Tuning a minibinder against a NUDIX domain-containing protein

The starting design is a 63-residue minibinder that lays its second and third helices, and the loop between them, against strands and neighboring loops and helices of a NUDIX domain-containing protein. All the complexes here are models, and the binding outcomes are predicted from them, not measured.

Target sequence: MDHPIAHTADGRPVYDNTPTVVCVLAKHRRGLITVRRSNNPGRGKLGLPGGFHMRGESWQEAGCRELKEETGYIIQPNLLTLLHMTTDEYGHNLVIARYWGDVSELPTHEVDPEEVQEVVFLQGSDVLTAEWAFPRHAAAAESVI

Starting binder: MPDYSKMTVEELIARVRELIANPSDEASDEFDEVMKELVARQPGNNPQLIQLTAEFLRRMRER

Predicted complex (target, then binder):
Amino acid sequence: MDHPIAHTADGRPVYDNTPTVVCVLAKHRRGLITVRRSNNPGRGKLGLPGGFHMRGESWQEAGCRELKEETGYIIQPNLLTLLHMTTDEYGHNLVIARYWGDVSELPTHEVDPEEVQEVVFLQGSDVLTAEWAFPRHAAAAESVI
Amino acid sequence: MPDYSKMTVEELIARVRELIANPSDEASDEFDEVMKELVARQPGNNPQLIQLTAEFLRRMRER
């Protein structure tokens, strides 16, 4: 049933849609960019940088925004390509994007510890032995090493 | 290693297809470099490049 759950002040209908999460596979010179999560699920384990796709941006822009917010690293949205999309066990449409360009050498800021405990660069077989919060992130990371 | 910036799009795609036909760890490194050049020239969500990437990843899993 596709009835709206609300309307905006100017009358636009709002639906209880399945949210989209965009996660990014970006290789820095130091390795694949990952984050140690500050929050559950998976607190203290590694995840791909990412977050909700918000109104007013493309999914590529969301990926770049979330990477920058969480890690400080800058990438260009037009150099992200779709790798995989699935509806996951949390009820989100999970988009895994692969970045093909150069990543900025230095971050623009330090991590916000309420969002991310640290940035972790994984090289080669470290991807296989890392403690991942989500099997889907681990599988995506493994596919590009 | 070749200077991929001097190759045409057609030559780059042909090289990608060779790498797909002969997957290896060395081919994977080269695949990334060729794709970096191709995506820089054809930015956005180019369907051909997405398809070539998917095929390469499949071949790597099956080797």
């Amino acid at each position: 049933m596709d009835h709206p759950i609300a309307h905006t002040a100017d009358g636009r209908p709002v639906y209880d849609n399945t949210p989209t999460v965009v996660c990014v596979l970006a290789k820095h010179r130091r390795g694949l960019i990952t984050v140690r999560r500050s929050n559950n699920p998976g607190r203290g384990k590694l995840g791909l940088p990412g977050g909700f796709h918000m109104r007013g941006e493309s999914w590529q822009e969301a990926g770049c925004r979330e990477l920058k917010e969480e890690t400080g690293y800058i990438i260009q949205p037009n150099l992200l390509t779709l790798l995989h999309m699935t509806t996951d066990e949390y009820g989100h449409n999970l988009v895994i994007a692969r970045y093909w360009g150069d990543v900025s050498e230095l971050p623009t800021h330090e991590v916000d510890p309420e969002e991310v405990q640290e940035v972790v660069f994984l090289q080669g077989s470290d991807v296989l032995t890392a403690e991942w919060a989500f099997p889907r992130h681990a599988a995506a990371a493994e596919s590009v090493i | 290693m070749p200077d991929y910036s001097k190759m045409t799009v057609e030559e780059l795609i042909a090289r990608v297809r060779e790498l797909i036909a002969n997957p290896s760890d060395e081919a994977s490194d080269e695949f990334d470099e060729v794709m970096k050049e191709l995506v820089a020239r054809q930015p956005g969500n180019n369907p051909q490049l997405i398809q070539l990437t998917a095929e390469f990843l499949r071949r790597m899993r099956e080797r």

Target W100 sits in the middle of the site, surrounded by binder M35, V39 and T53. On helix 2, binder D32 forms salt bridges with target K27 and R98, and binder K36 pairs with target D102. In the binder's loop, P43 and G44 meet target N78, while N45 reaches target W59 and L82. Each variant is built on the best design so far, which I'll call the baseline.

The first variant combines D32->K and V39->L. The aspartate pairs with target K27 and R98, and the valine rests against target L79 and W100. What this variant does to predicted binding is reduce it sharply. No reliable bound arrangement emerges. A lysine facing positive target residues is a plausible cause, but the larger leucine could contribute too.

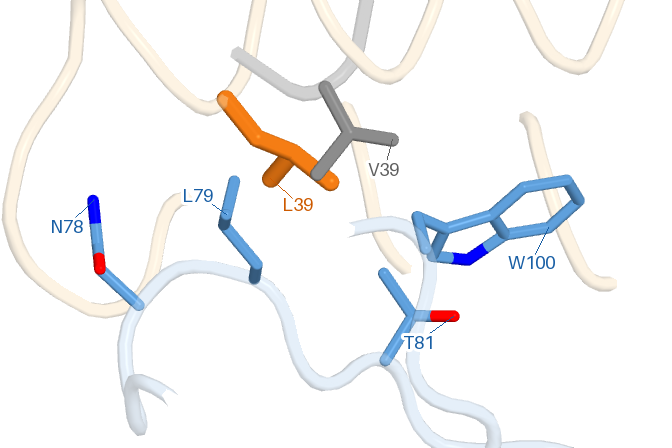
Binder V39->L near target L79 and W100, with the old side chain gray, the new one orange and target residues blue. Throughout, dashed lines are the polar contacts of just the one model drawn; a bond that most other predictions lack is treated as absent in the text.

T53->I replaces a helix 3 threonine that leans on target W100. If you make this substitution, predicted binding stays about where it is. Isoleucine leans on the same ring, suggesting that neither the hydroxyl nor extra hydrophobic bulk matters much here. The baseline keeps its threonine.

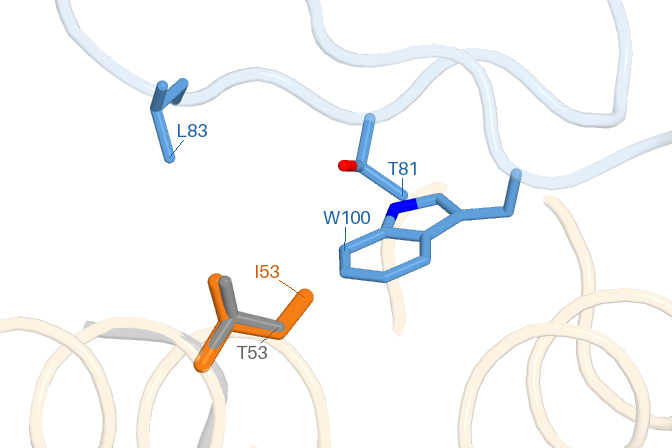
Binder T53->I with target T81, L83 and W100.

N45->L comes paired with L57->N. The loop asparagine lies against target W59 and hydrogen bonds to the backbone of target L82, while the helix 3 leucine touches target S143. The modeled interaction loses a great deal of strength against the baseline. The binder cannot be placed with confidence. Leucine's side chain cannot make asparagine's hydrogen bond, though lost packing at binder position 57 might matter as well.

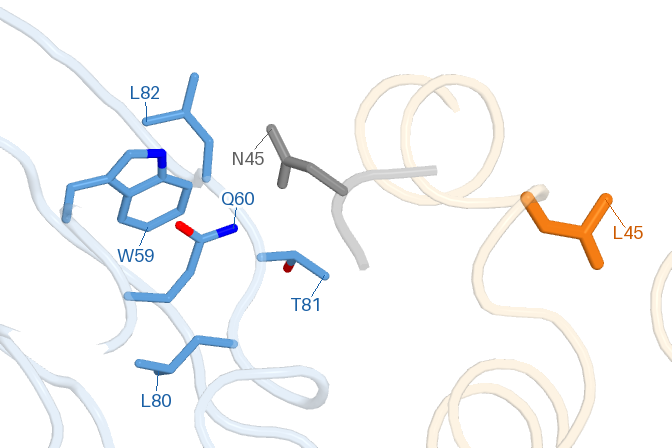
Binder N45->L, overlaid on the baseline pose, with target W59, Q60 and L82.

Now consider D32->N with A40->G, changing the partner of target K27 and R98 and an alanine that only grazes target L79. Predicted binding is greatly diminished. N32 hydrogen bonds to target R98 but makes no salt bridge, G40 still grazes target L79, and binder G44 loses its backbone hydrogen bond to target N78. Both the missing charge and glycine's tendency to loosen a helix could be responsible.

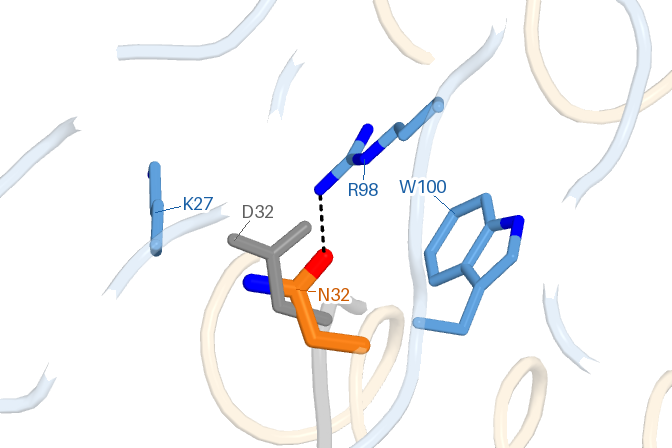
Binder D32->N with target K27, R98 and W100.

F31->Y adds a hydroxyl to a helix 2 ring that has only marginal contact with target W100. Its effect on computed binding is a large reduction. There is no dependable pose, so contacts don't explain the loss. Possibly this ring helps pack the binder itself, in a place that suits a hydroxyl poorly.

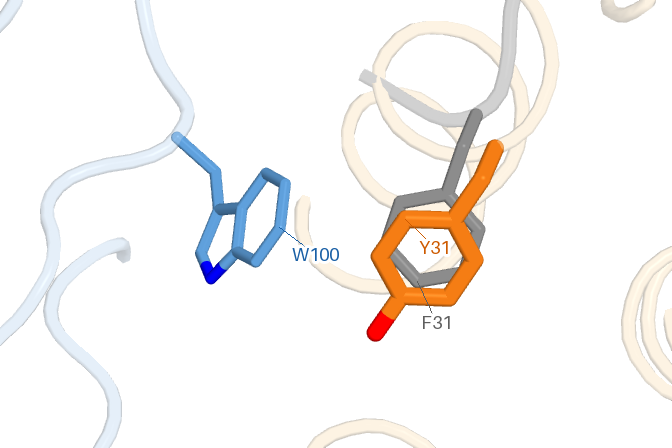
Binder F31->Y beside target W100.

K36->R and L57->R replace the lysine paired with target D102 and the leucine against target S143. If you make both, predicted binding goes far down. The model finds no convincing way to seat the binder. Arginine preserves the charge at binder position 36, so the trouble may be its shape there, the new charge at 57, or both.

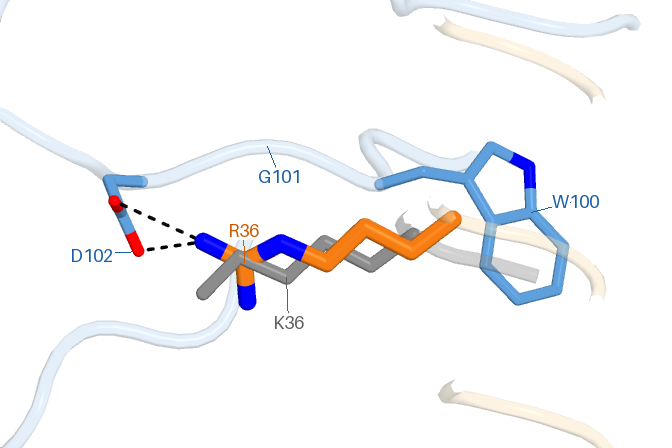
Binder K36->R with target W100, G101 and D102.

D32->Q with L57->Y changes the aspartate facing target K27 and R98, plus the leucine on target S143. The interaction is predicted to lose strength against the baseline. Q32 only brushes target R98 and W100, while Y57 hydrogen bonds to target R98 and contacts target V144. Binder K36 and N45 pick up contacts with target G101 and L82, respectively, but the loop lets go of target N78 and W59. The additions apparently don't repay the lost salt bridges and loop contacts.

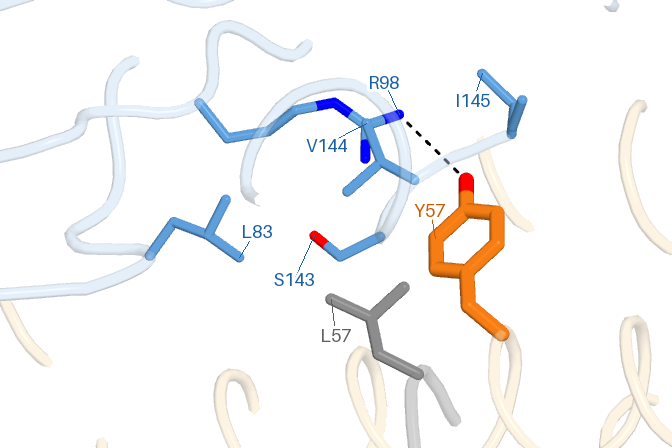
Binder L57->Y with target R98, S143 and V144.

Take D32->E alone, which lengthens the partner of target K27 and R98 by one methylene. Modeled binding is diminished by it. Glutamate keeps those salt bridges, but binder K36 loses its own with target D102. My reading is that reach matters along with charge, and that accommodating the longer acid disturbs the pairing one helical turn away.

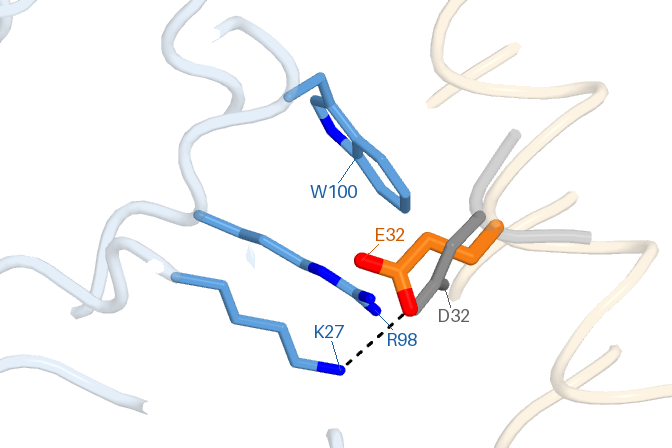
Binder D32->E with target K27, R98 and W100.

K36->Y and T53->V alter the lysine that pairs with target D102 and the threonine on target W100. What the pair does to predicted binding is lower it. Y36 lies along target Y99, W100 and G101, and V53 stays on target W100. The binder shifts, and its G44 loses the hydrogen bond to target N78. Aromatic packing may be a poor exchange for the salt bridge, although this variant cannot separate the substitutions.

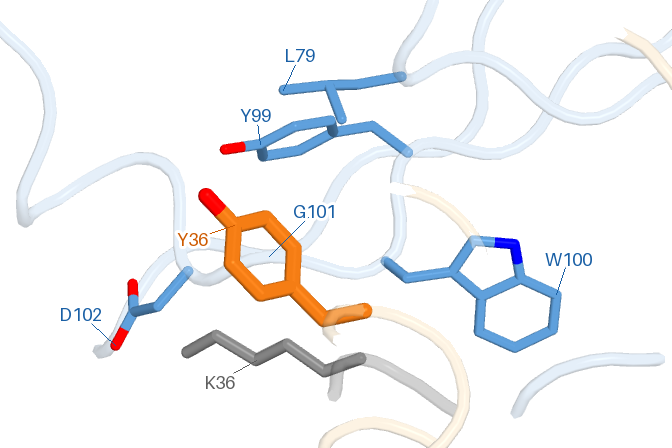
Binder K36->Y with target Y99, W100, G101 and D102.

V39->F enlarges the helix 2 side chain nestled against target L79 and W100. Make this change and expected binding drops steeply. Phenylalanine touches target T81 and W100 but leaves L79, and binder L57 comes off target S143. The ring is probably too large to fit without disturbing how the helices sit.

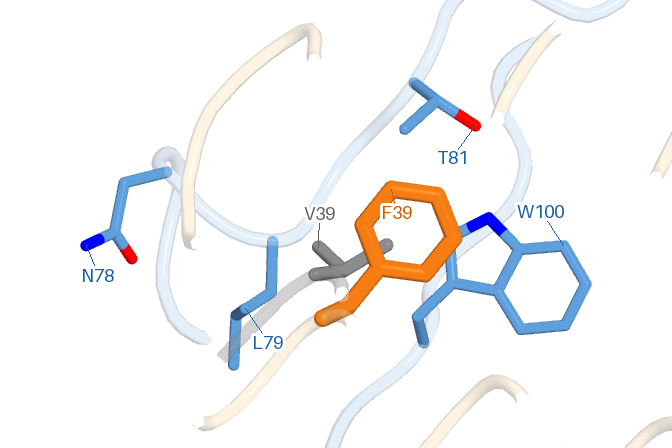
Binder V39->F with target L79, T81 and W100.

V39->S puts a small polar residue in place of that same valine on target L79 and W100. The computed interaction is far weaker than the baseline's. No trustworthy complex forms in the model, plausibly because serine offers too little nonpolar surface. Taken with phenylalanine, this suggests a spot for a compact hydrophobic side chain.

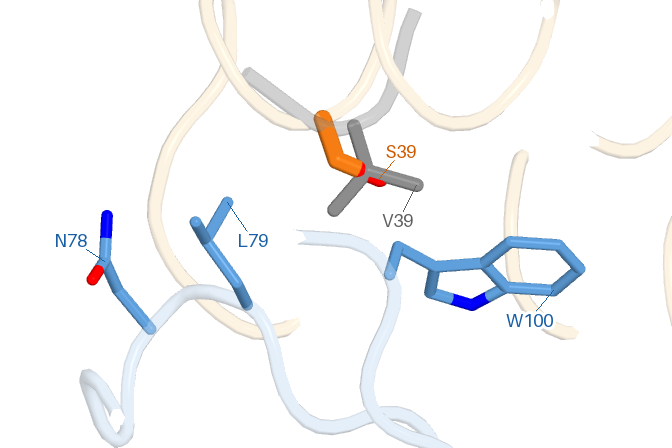
Binder V39->S with target N78, L79 and W100.

Next, look at D32->S with N45->D. The original residues engage target K27 and R98, and target W59 and the L82 backbone, respectively. Predicted binding is reduced. S32 hydrogen bonds to target R98 and touches W100, while D45 stays on target W59 but moves its hydrogen bond to Q60. Binder K36 gains contact with target G101, and binder P43 and G44 release target N78. Lost charge pairing and a less secure loop are both reasonable explanations.

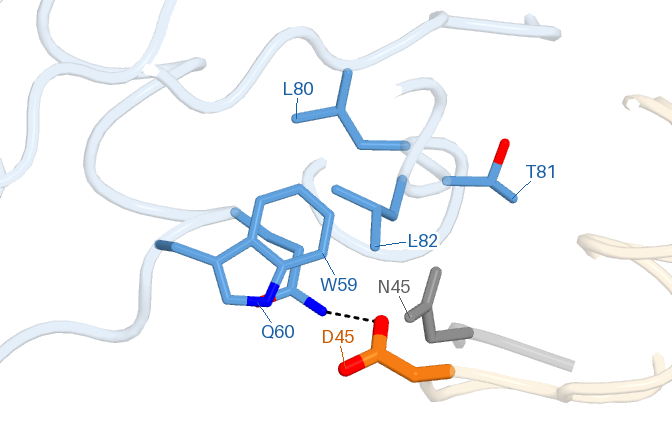
Binder N45->D with target W59, Q60 and L82.

K36->Y with V39->H replaces both the partner of target D102 and the valine against target L79 and W100. What this does to modeled binding is cut it severely. The binder's placement becomes uncertain. Histidine is larger and more polar than valine, which would fit the earlier results at binder position 39, but it is not tested alone.

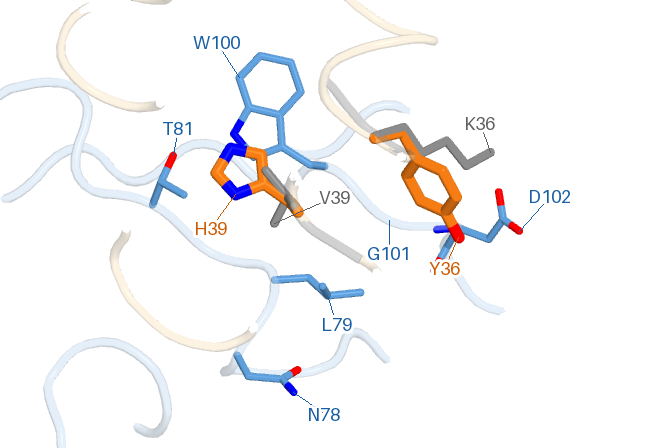
Binder V39->H and K36->Y, overlaid on the baseline pose, with target L79, W100 and D102.

K36->Y by itself changes only the lysine paired with target D102. If you make it, predicted binding goes down. Tyrosine contacts target L79, W100 and G101, but the salt bridge is gone, as is the hydrogen bond from binder G44 to target N78. This substitution could therefore account for the loss seen alongside T53->V, while V39->H probably deepens the loss in the preceding variant.

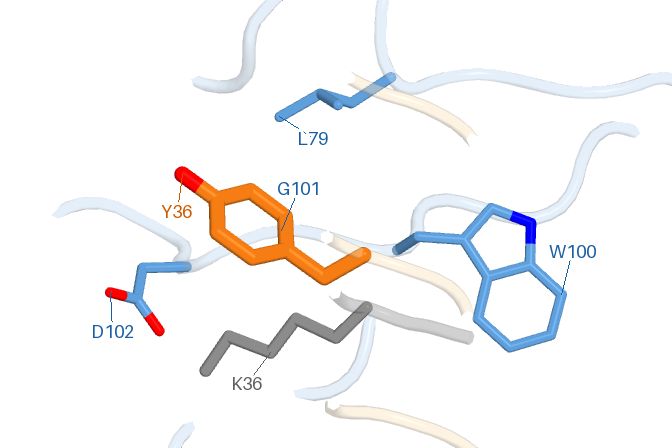
Binder K36->Y with target L79, W100, G101 and D102.

S28->K is combined with T53->I. The serine, on helix 2, just skims target I145, and the threonine rests on target W100. The predicted interaction gains strength over the baseline. K28 lies against target V144 and I145 and hydrogen bonds to their backbone, despite the nearby positive charges of target K27 and R98. I53 remains on target W100. Since T53->I alone changes little, the gain likely comes from lysine reaching backbone that serine cannot. Both substitutions enter the new baseline.

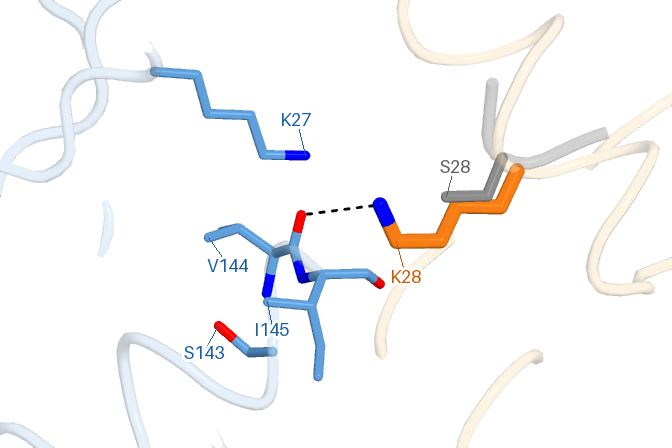
Binder S28->K with target K27, V144 and I145.

On that background, consider D32->R with N45->D, replacing the acid beside target K27 and R98 and the asparagine that holds target W59 and L82. Computed binding is greatly diminished. R32 touches target W100 but brings its positive charge close to target K27 and R98, and D45 hydrogen bonds to target Q60 in place of the old contacts. Binder K28 also moves away from target K27 and loses its hold on V144. Repulsion probably contributes, perhaps along with the altered loop, and neither substitution is kept.

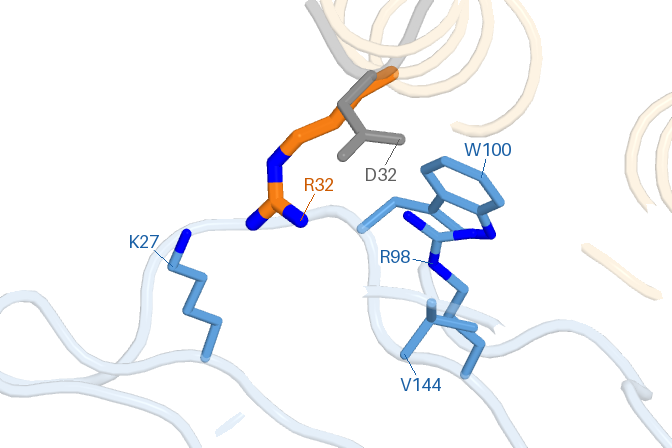
Binder D32->R with target K27, R98, W100 and V144.

I53->D puts an acid where the baseline's isoleucine contacts target W100. What this variant does to predicted binding is improve it. D53 still touches that ring, and now also lies against target R98 and forms a salt bridge with it. Binder I50 gains contact with target T81. The position apparently rewards a charge that complements the arginine, which threonine, valine and isoleucine cannot supply. D53 joins K28 in the baseline.

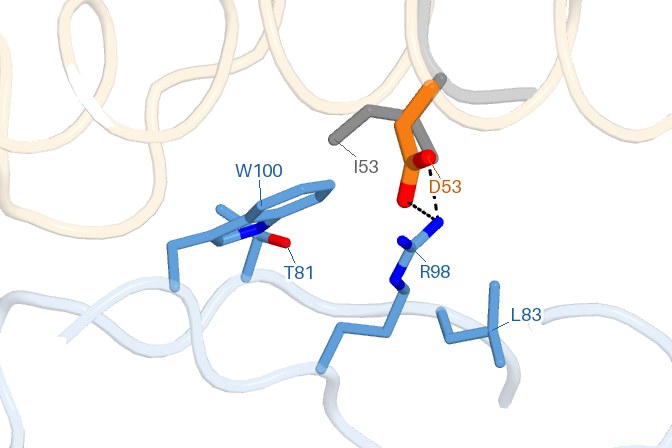
Binder I53->D with target T81, R98 and W100.

N45->M and I50->E change the loop residue on target W59 and L82 and the helix 3 residue on target T81. If you make them, expected binding falls. M45 finds no consistent partner, while E50 touches target T81 and L82 and hydrogen bonds to the L82 backbone. Binder K28 also ends up near the like charge of target R98. The glutamate's new bond may not compensate for the lost loop anchor, and the baseline stands.

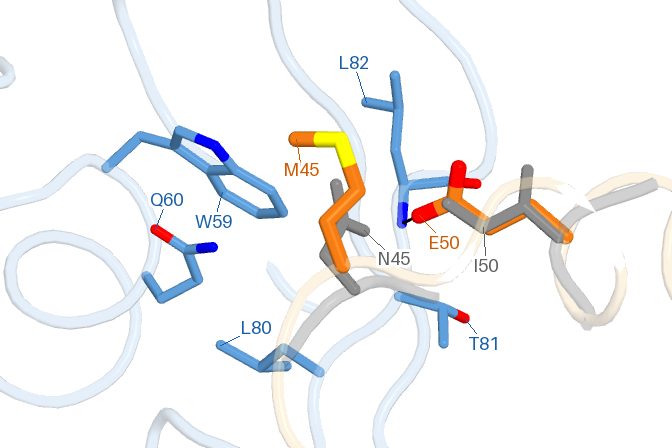
Binder N45->M and I50->E with target W59, T81 and L82.

The best design overall carries S28->K and T53->D relative to the start. Its predicted binding is far better than the starting design's, and its interface is modeled with confidence.

Final binder: MPDYSKMTVEELIARVRELIANPSDEAKDEFDEVMKELVARQPGNNPQLIQLDAEFLRRMRER

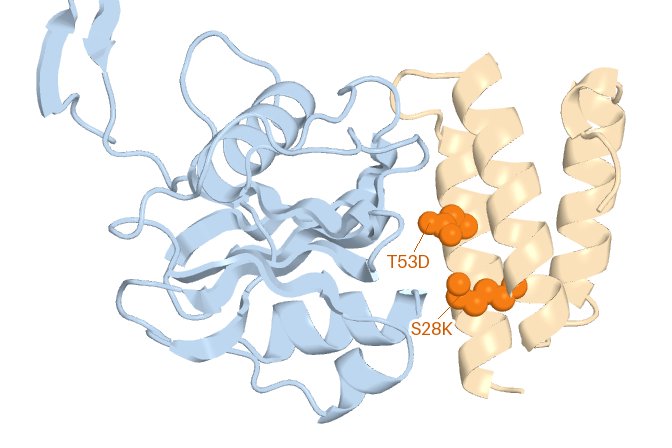
The final complex, with the target pale blue, the binder pale orange and side chains that differ from the start as orange spheres.

For this target, the predictions favor a compact hydrophobic center with well-placed charges around it. Binder M35 and V39 cover target W100, with V39 also meeting L79. Valine is the best residue tried at 39, where both a large ring and a small polar group cost heavily. Binder F31 is also better left as phenylalanine than changed to tyrosine, despite its slight contact.

Around that center, the models favor aspartates at binder positions 32 and 53, both paired with target R98 in the final complex, and lysine at 36 for target D102. Lysine at binder position 28 adds a hold on the target's C-terminal end, at V144 and I145. Binder I50 rests on target T81, while the loop's P43, G44 and N45 secure target N78, W59 and L82, with asparagine supplying a hydrogen bond to the L82 backbone. Going by the predictions, avoid lengthening binder D32 or trading the K36 salt bridge for aromatic packing. Be wary too of neutralizing or reversing the charge at 32, or of replacing N45 or L57, though those changes appear only in combination with others.